# A nanobody against a lysine-rich patch on RlmH

The difficulty at this site is its mixture of chemistry. Oily and aromatic side chains offer a nanobody something to bury, but lysines surround them, and a lysine wants a negative partner or at least freedom to stay in water. A good binder has to cover the grease without stranding the charge.

The target is ribosomal RNA large subunit methyltransferase H (RlmH) from Desulfurella, an enzyme that methylates the ribosome's large-subunit RNA; the chain used may be a single domain of it. Structures and outcomes alike were computed; no measured affinity supports any of them.

Target sequence: MQVKFIFVGKKFELDRFCQEYIKRMKVFCDVETLYIKSSTPKSEALVTQKKIKSDDFVFVLDENGKQLNSFELAKLIETINKPLVFVVGGAFGIDKEAFKKKFSLSLSKLTLPHAIARLIICESVYRSFTIINHLPYHKE

Starting nanobody: QVQLQESGGGLVQAGGSLRLSCAASGSILSYLWVGWYRQAPGKQREFVAISDDISTVEAGSVKGRFTISRDNAKNTVYLQMNSLEPEDTAVYYCNVLGSNNVYWGQGTQVTVSA

The predicted pose of the binder on its target:
Amino acid sequence: MQVKFIFVGKKFELDRFCQEYIKRMKVFCDVETLYIKSSTPKSEALVTQKKIKSDDFVFVLDENGKQLNSFELAKLIETINKPLVFVVGGAFGIDKEAFKKKFSLSLSKLTLPHAIARLIICESVYRSFTIINHLPYHKE
Amino acid sequence: QVQLQESGGGLVQAGGSLRLSCAASGSILSYLWVGWYRQAPGKQREFVAISDDISTVEAGSVKGRFTISRDNAKNTVYLQMNSLEPEDTAVYYCNVLGSNNVYWGQGTQVTVSA
């Protein structure tokens, strides 16, 4: 299975902690991280879409998106069984029209800085693979 | 327990249309998401479409030809299939995410002849 994280903007100090979860999840999947240069949401969306293949299942992080607990996210990932892409937008958010046919995922009702959103999605995807593979990391 | 029943499958010529239905025993609004999957002989079950109250996502292989929709009053999920091709021949399954489980229907056969 392939997983791609697309982060709009530069690397942040907290991204080193994302890399720990990415390293851990390599036992489950082929994973990569791409950084998209900050600009307008429309321009960012055009560049982002060039990095997405037609067979990819795309999650777009949006505070107004669907909220899932860890089990629900893991089940969605398991049942979809497609290459996955997670898109974290930049300072001005995501171009909603460009991604309206993709899965809109919310991490919290709280507004989150995008550096924290990157960390949360990396941890949540790693946790999802531990649930799928019945490992003791996730405690219910 | 959630019960799902697909219907509307059958034999159709290439280029034709079918509409699949999935009747749910409970309120469709209580599910986190509803989906359509298919399995051709000798292949793994593959994603076709998924819908929740915010998003509708269709697989790249069926984009523009298949549309998932919902009728909340009838507790029914639909898959409108247009421009059918022989490669769309498969058993089609609906599923839902309920409480802590994914529930599957029994499937309906769709056969597309050249």

Binder residues are numbered sequentially along the chain shown, not by an antibody scheme.

On the target, Phe57, Phe71, Leu76, Ile80 and Phe103 supplied the nonpolar surface, Lys66, Lys75, Lys82, Lys101 and Lys102 the positive charge, and Glu72 a lone acid. In the starting model, the binder's first loop (CDR1) set Leu32 against Glu72 and Trp33 against Leu76. CDR2 did much of the work: Ile50 and Val57 covered Phe57, Asp53 formed a salt bridge with Lys66, Ile54 lay along Gly65 and Lys66, and Ser55 hydrogen-bonded to the backbone of Ser104. CDR3 added Leu97 against Glu72 and Val102 against Lys75 and Thr79. From the framework, Tyr37 hydrogen-bonded to Thr79 and Phe47 covered Phe57, Ile80 and Lys82.

## Step 1: Asp53 and Thr56

Two CDR2 mutations came first: phenylalanine in place of Asp53 and isoleucine in place of Thr56. The modelled interface deteriorated sharply, so the starting design remained the incumbent. Asp53 had paired with the target's Lys66, while Thr56 had only grazed Lys100 and Lys101. The variant could not be placed reliably, so its new contacts cannot be read. Phenylalanine carries no charge to answer Lys66, which probably contributed, though the two mutations were not separated.

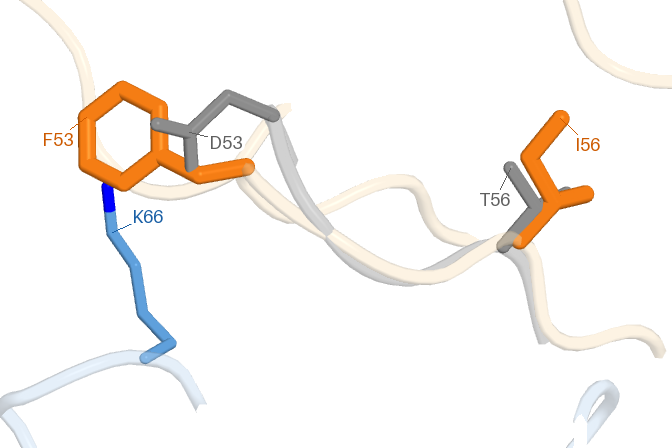
Phenylalanine in place of Asp53 and isoleucine in place of Thr56, laid onto the earlier design's pose, with target Lys66; the old side chains are gray, the new ones orange and the target blue. Dashes in these pictures mark polar contacts in a single prediction; the discussion ignores those that don't recur across predictions.

## Step 2: Trp33 and Ile54

Asparagine took the place of Trp33 in CDR1, and tyrosine the place of Ile54 in CDR2. This variant was expected to be a much weaker binder, and the incumbent stood. Tyr54 kept Gly65 and Lys66 and added Asn64, but Asn33 made only slight contact with Leu76 and Phe103. Tyr37 also lost its hydrogen bond to Thr79, and Leu97 its contact with Glu72. A small polar side chain is likely a poor substitute for tryptophan's broad nonpolar surface beside Leu76.

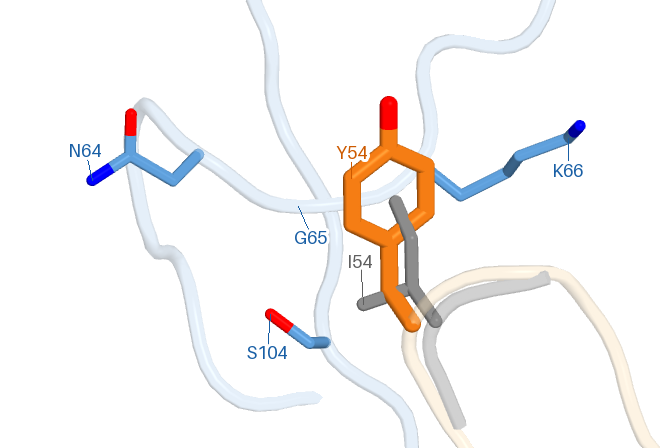
Tyrosine in place of Ile54, with target Asn64, Gly65, Lys66 and Ser104.

## Step 3: Ile54 and Leu97

Here valine replaced Ile54 in CDR2, and isoleucine replaced Leu97 in CDR3. Predicted binding was far weaker, and neither mutation was kept. Val54 sat loosely near Lys66 and Ser104, without the firmer contact Ile54 had made with Gly65 and Lys66. Ile97 moved from Glu72 to Lys75. Trp33 gained Glu72 and Ile50 gained Phe103, so the contacts alone do not account for so large a drop, nor do they say which mutation was responsible.

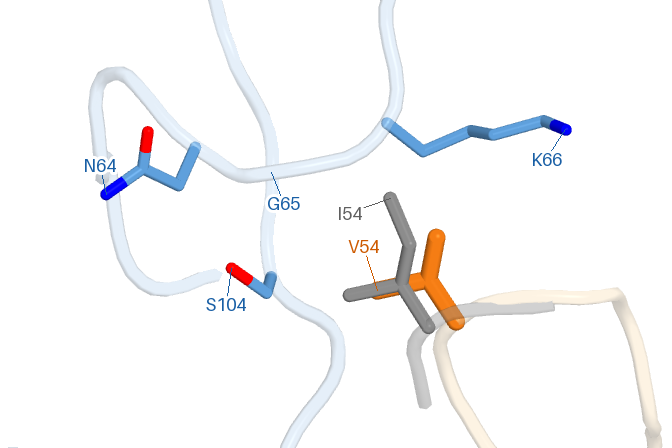
Valine in place of Ile54, with target Asn64, Gly65, Lys66 and Ser104.

## Step 4: Asp52 and Asp53

Glycine in place of Asp52 and proline in place of Asp53 changed two neighbouring acids in CDR2. By the model, the variant was much less likely to bind, and the incumbent was retained. Both aspartates had faced Lys66, Asp53 through a salt bridge. No dependable placement emerged for the variant. The pair removed two negative charges next to a lysine, a plausible reason for the fall, although proline and glycine can also reshape a loop.

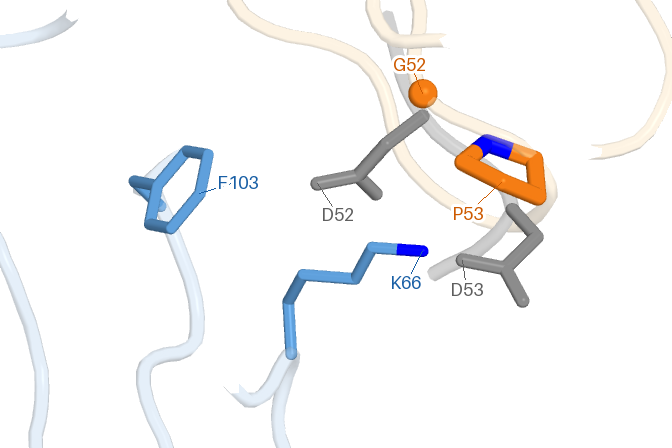
Proline in place of Asp53 and glycine in place of Asp52, laid onto the earlier design's pose, with target Lys66 and Phe103.

## Step 5: Ile54 and Thr56

Valine in place of Ile54 returned, this time with aspartate in place of Thr56. The modelled interface improved, and this variant became the incumbent. Val54 held the same contacts with Gly65 and Lys66 that isoleucine had made. Asp56 still only skimmed Lys100 and Lys101, but the binder's Glu58, close by in sequence, gained a salt bridge with Lys101. More negative charge near these lysines may have helped; the share owed to each mutation is unknown. Valine at 54 was evidently acceptable in this setting, which casts some suspicion on Ile97 in step 3.

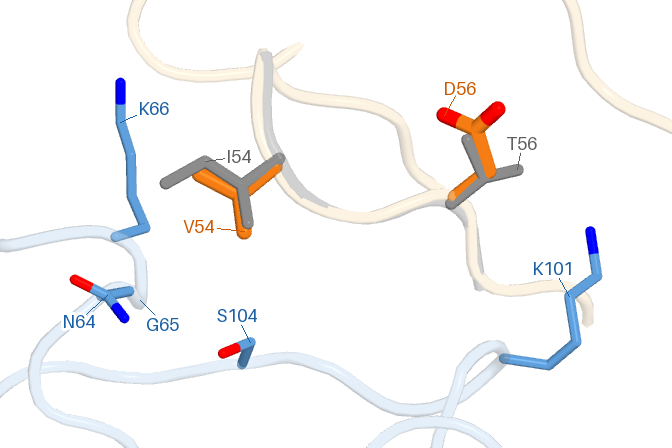
Valine in place of Ile54 and aspartate in place of Thr56, with target Asn64, Gly65, Lys66, Lys101 and Ser104.

## Step 6: Asp56 and Asn95

Next, asparagine replaced the new Asp56, and serine replaced Asn95 in CDR3. The result was expected to be a far weaker binder, so Asp56 and Asn95 both stayed. Asn56 kept a light touch on Lys101, and Ser95 lost the slight contact Asn95 had made with Thr79. Phe47 no longer covered Lys82, although Glu46 gained a salt bridge with that lysine. These modest shifts do not explain the size of the decline.

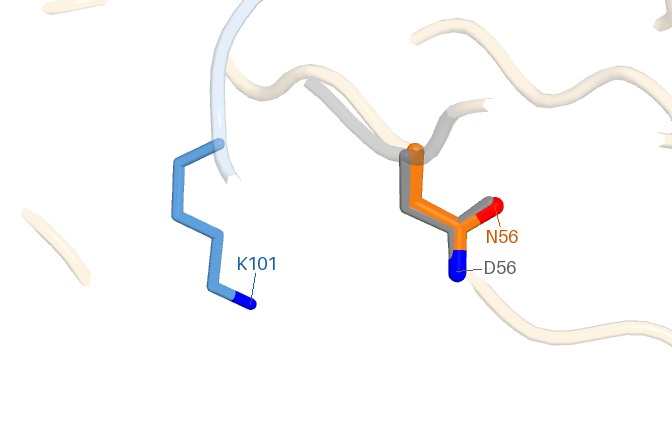
Asparagine in place of Asp56, with target Lys101.

## Step 7: Asp56 and Asn95

The same two positions changed again, to glutamine in place of Asp56 and aspartate in place of Asn95. Predicted binding was again much weaker, and the incumbent did not change. Asp56 had been near Lys100 and Lys101, and Asn95 near Thr79, both only lightly. With no trustworthy pose for the variant, the cause stays open; the charge had in effect moved from one loop to the other.

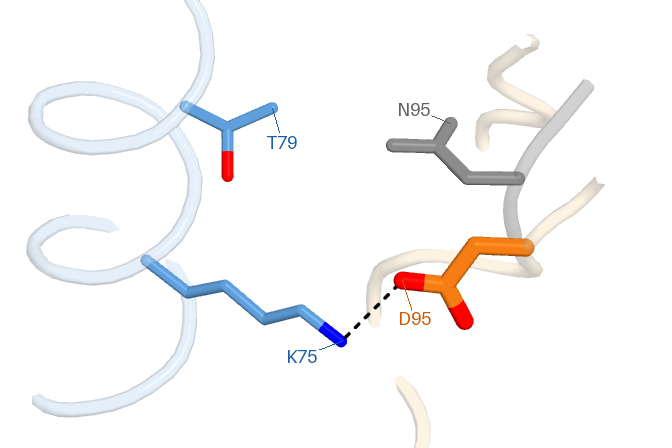
Aspartate in place of Asn95, with target Lys75 and Thr79.

## Step 8: Asp56 and Asn100

Asparagine in place of Asp56 was tried once more, now beside aspartate in place of Asn100 in CDR3. The modelled interface was essentially unchanged, and the incumbent was kept. Asn56 touched Lys101 lightly, Asp100 had less contact with Phe71 than Asn100 had, and Ser55 picked up Phe103. Asparagine at 56 was therefore tolerable in this company, which makes Ser95 the likelier problem in step 6, without proving it.

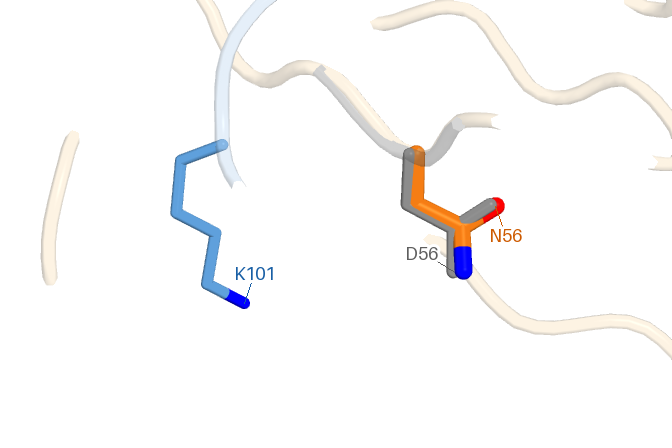
Asparagine in place of Asp56, with target Lys101.

## Step 9: Trp33 and Asn95

Histidine took the place of Trp33, and leucine the place of Asn95. By the model, this version was much less likely to bind, and it was set aside. Trp33 had rested on Leu76, and Asn95 had brushed Thr79; the variant's own contacts could not be modelled with assurance. Histidine is smaller and more polar than tryptophan, so weaker cover over Leu76 is a reasonable suspicion, but Leu95 may share the blame.

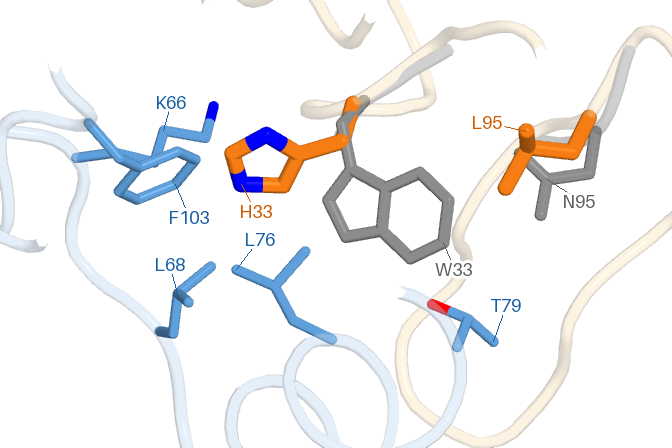
Histidine in place of Trp33 and leucine in place of Asn95, laid onto the earlier design's pose, with target Lys66, Leu68, Leu76, Thr79 and Phe103.

## Step 10: Leu32 and Leu97

Valine replaced Leu32 in CDR1, and methionine replaced Leu97 in CDR3. This variant was expected to be a stronger binder, and it became the incumbent. Val32 kept Glu72 but gave up Lys66. Met97 touched Phe71, Glu72 and Lys75, where Leu97 had met Glu72 alone, and Tyr37 gained a hydrogen bond to the backbone of Thr79. Methionine's long, flexible, nonpolar side chain probably suits this mixed patch, though the contribution of Val32 was not isolated.

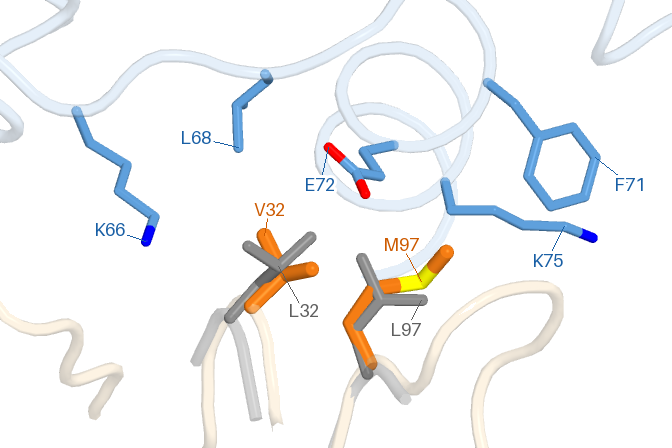
Valine in place of Leu32 and methionine in place of Leu97, with target Lys66, Leu68, Phe71, Glu72 and Lys75.

## Step 11: Tyr31 and Asp52

Phenylalanine in place of Tyr31 in CDR1 was paired with serine in place of Asp52 in CDR2. Predicted binding held level, and the incumbent remained. Residue 31 had no steady contact with the target before or after. Ser52 still met Lys66 and Phe103, as Asp52 had, while Tyr37 lost its hydrogen bond to the Thr79 backbone. Serine is small and polar, and apparently an adequate neighbour for Lys66 while Asp53 still supplies a charge.

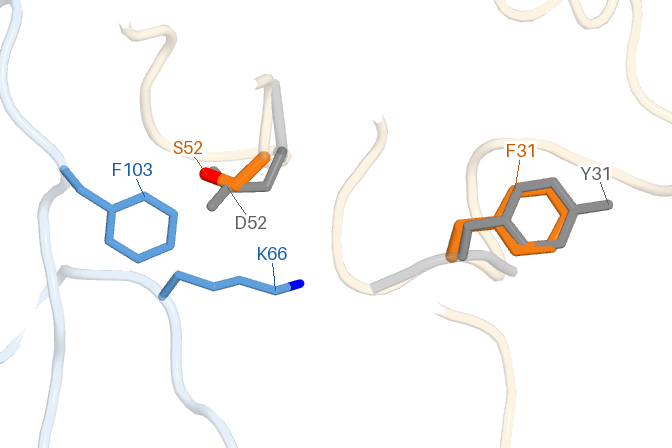
Serine in place of Asp52 and phenylalanine in place of Tyr31, with target Lys66 and Phe103.

## Step 12: Asp52 and Val102

Serine in place of Asp52 appeared again, with glutamine in place of Val102 in CDR3. No real change was predicted, and the incumbent was not replaced. Ser52 kept both its contacts. Gln102 exchanged Val102's cover of Lys75 and Thr79 for a hydrogen bond with Thr79, and Trp104 moved against Thr79, but Tyr37 lost its hydrogen bonds there. Polar contacts gained and lost at Thr79 may roughly have balanced.

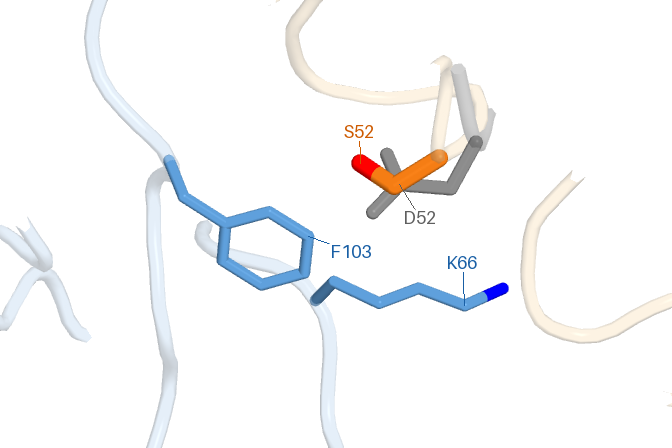
Serine in place of Asp52, with target Lys66 and Phe103.

## Step 13: Asp52 and Asn101

Serine stood in for Asp52 a third time, now with arginine in place of Asn101 in CDR3. The variant was expected to bind about as well as the incumbent, which stayed in place. Ser52 again met Lys66 and Phe103, and Arg101 touched Phe71 as lightly as Asn101 had. With the contacts unchanged, a level result is unsurprising.

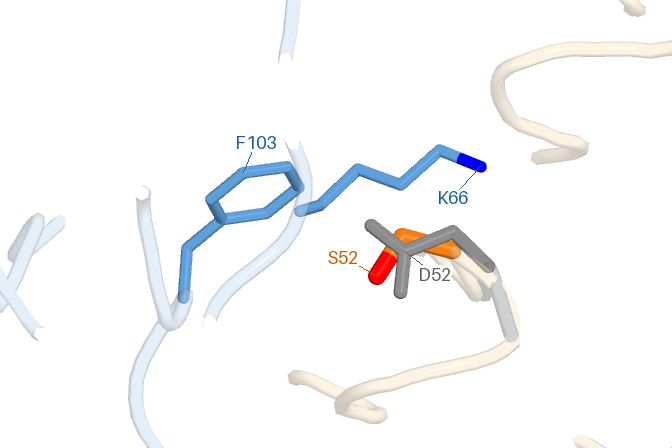
Serine in place of Asp52, with target Lys66 and Phe103.

## Step 14: Asp52 and Asn100

Glutamate replaced Asp52, and tyrosine replaced Asn100. The modelled interface deteriorated badly, and the incumbent was left as it was. Glu52 kept the charge and the contacts with Lys66 and Phe103, and Tyr100 touched Phe71 only slightly, as Asn100 had. The listed contacts do not explain the drop. Both new side chains are larger, so crowding is possible, but it is not demonstrated.

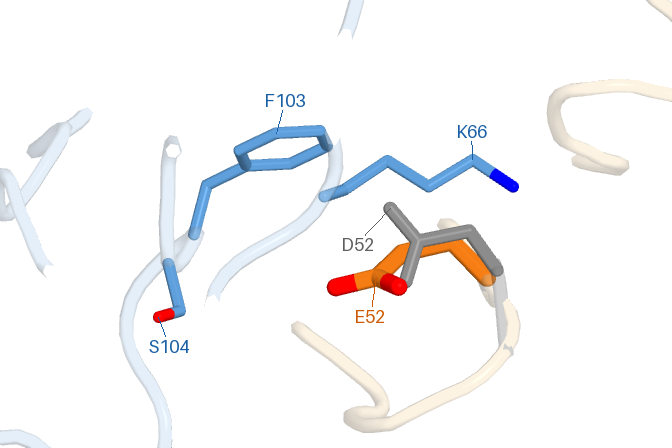
Glutamate in place of Asp52, with target Lys66, Phe103 and Ser104.

## Step 15: Asn95 and Asn100

Aspartate in place of Asn95 was combined with phenylalanine in place of Asn100, both in CDR3. Predicted binding was far weaker, and the incumbent held. The binder settled in a different pose: Asp95 formed a salt bridge with Lys66, and Phe100 met Val60, Asp62, Lys96, Phe99 and Ser104. A large aromatic side chain may have favoured this other arrangement, whose new contacts did not amount to a better predicted interface.

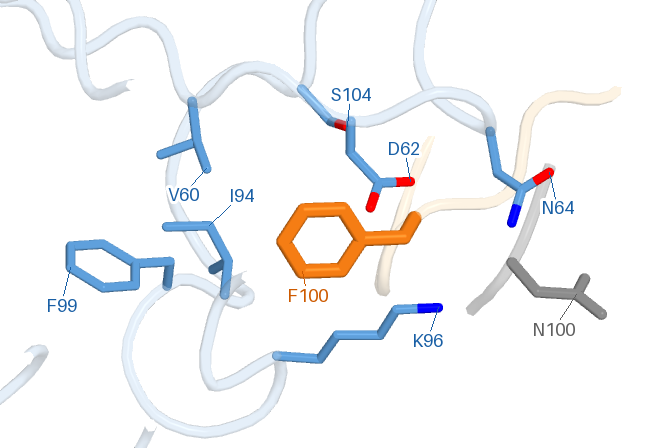
Phenylalanine in place of Asn100, with the old binder laid onto the new pose and target Val60, Asp62, Asn64, Ile94, Lys96, Phe99 and Ser104.

## The best design

The overall best was the variant from step 10. It carried valine at 32, valine at 54, aspartate at 56 and methionine at 97, and was predicted to be a far stronger binder than the start.

Final nanobody: QVQLQESGGGLVQAGGSLRLSCAASGSILSYVWVGWYRQAPGKQREFVAISDDVSDVEAGSVKGRFTISRDNAKNTVYLQMNSLEPEDTAVYYCNVMGSNNVYWGQGTQVTVSA

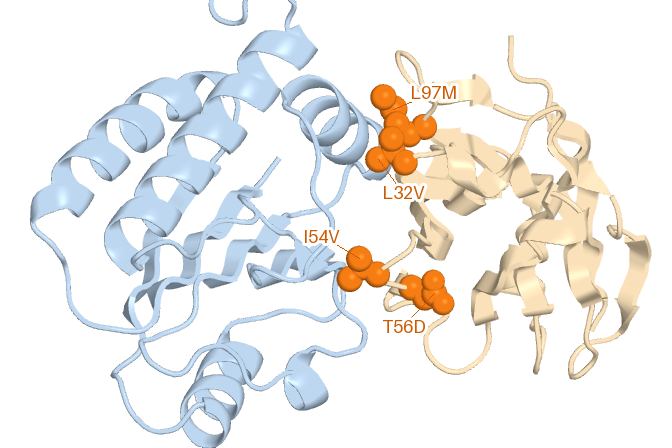
The whole final complex, with the target pale blue, the binder pale orange and the side chains that differ from the start as orange spheres.

## What this target wants from a binder

The predictions favor a nonpolar core edged with acid. Tyr37, Phe47, Ile50 and Val57 cover Phe57, Thr79, Ile80 and Phe103 in the final model; they were never mutated, so their importance is inferred from contacts alone. At 33, tryptophan is the safe choice: asparagine and histidine both accompanied large predicted losses, each alongside another mutation.

Near Lys66, keep aspartate at 53, where phenylalanine and proline both came with steep declines. Position 52 is more forgiving. Serine was neutral in three pairings, while glycine and glutamate appeared only in much weaker variants. At 54, valine can serve, although one pairing with it failed. At 56, aspartate belongs to the best design, but asparagine once matched it, so the charge there looks helpful rather than essential.

In CDR3, a flexible nonpolar side chain suits position 97: methionine was in the best design, while isoleucine accompanied a large loss. Asn95 is best left alone, since serine, leucine and aspartate all came with much weaker predictions. Aspartate was tolerated at 100, whereas tyrosine and phenylalanine coincided with steep drops, so bulky aromatics are a risk there. Position 102 accepted glutamine as well as valine.

Finally, avoid adding positive charge beside the lysines. The binder's own Lys63 still lies close to the target's Lys102, an untested spot where a neutral or acidic residue might be worth trying.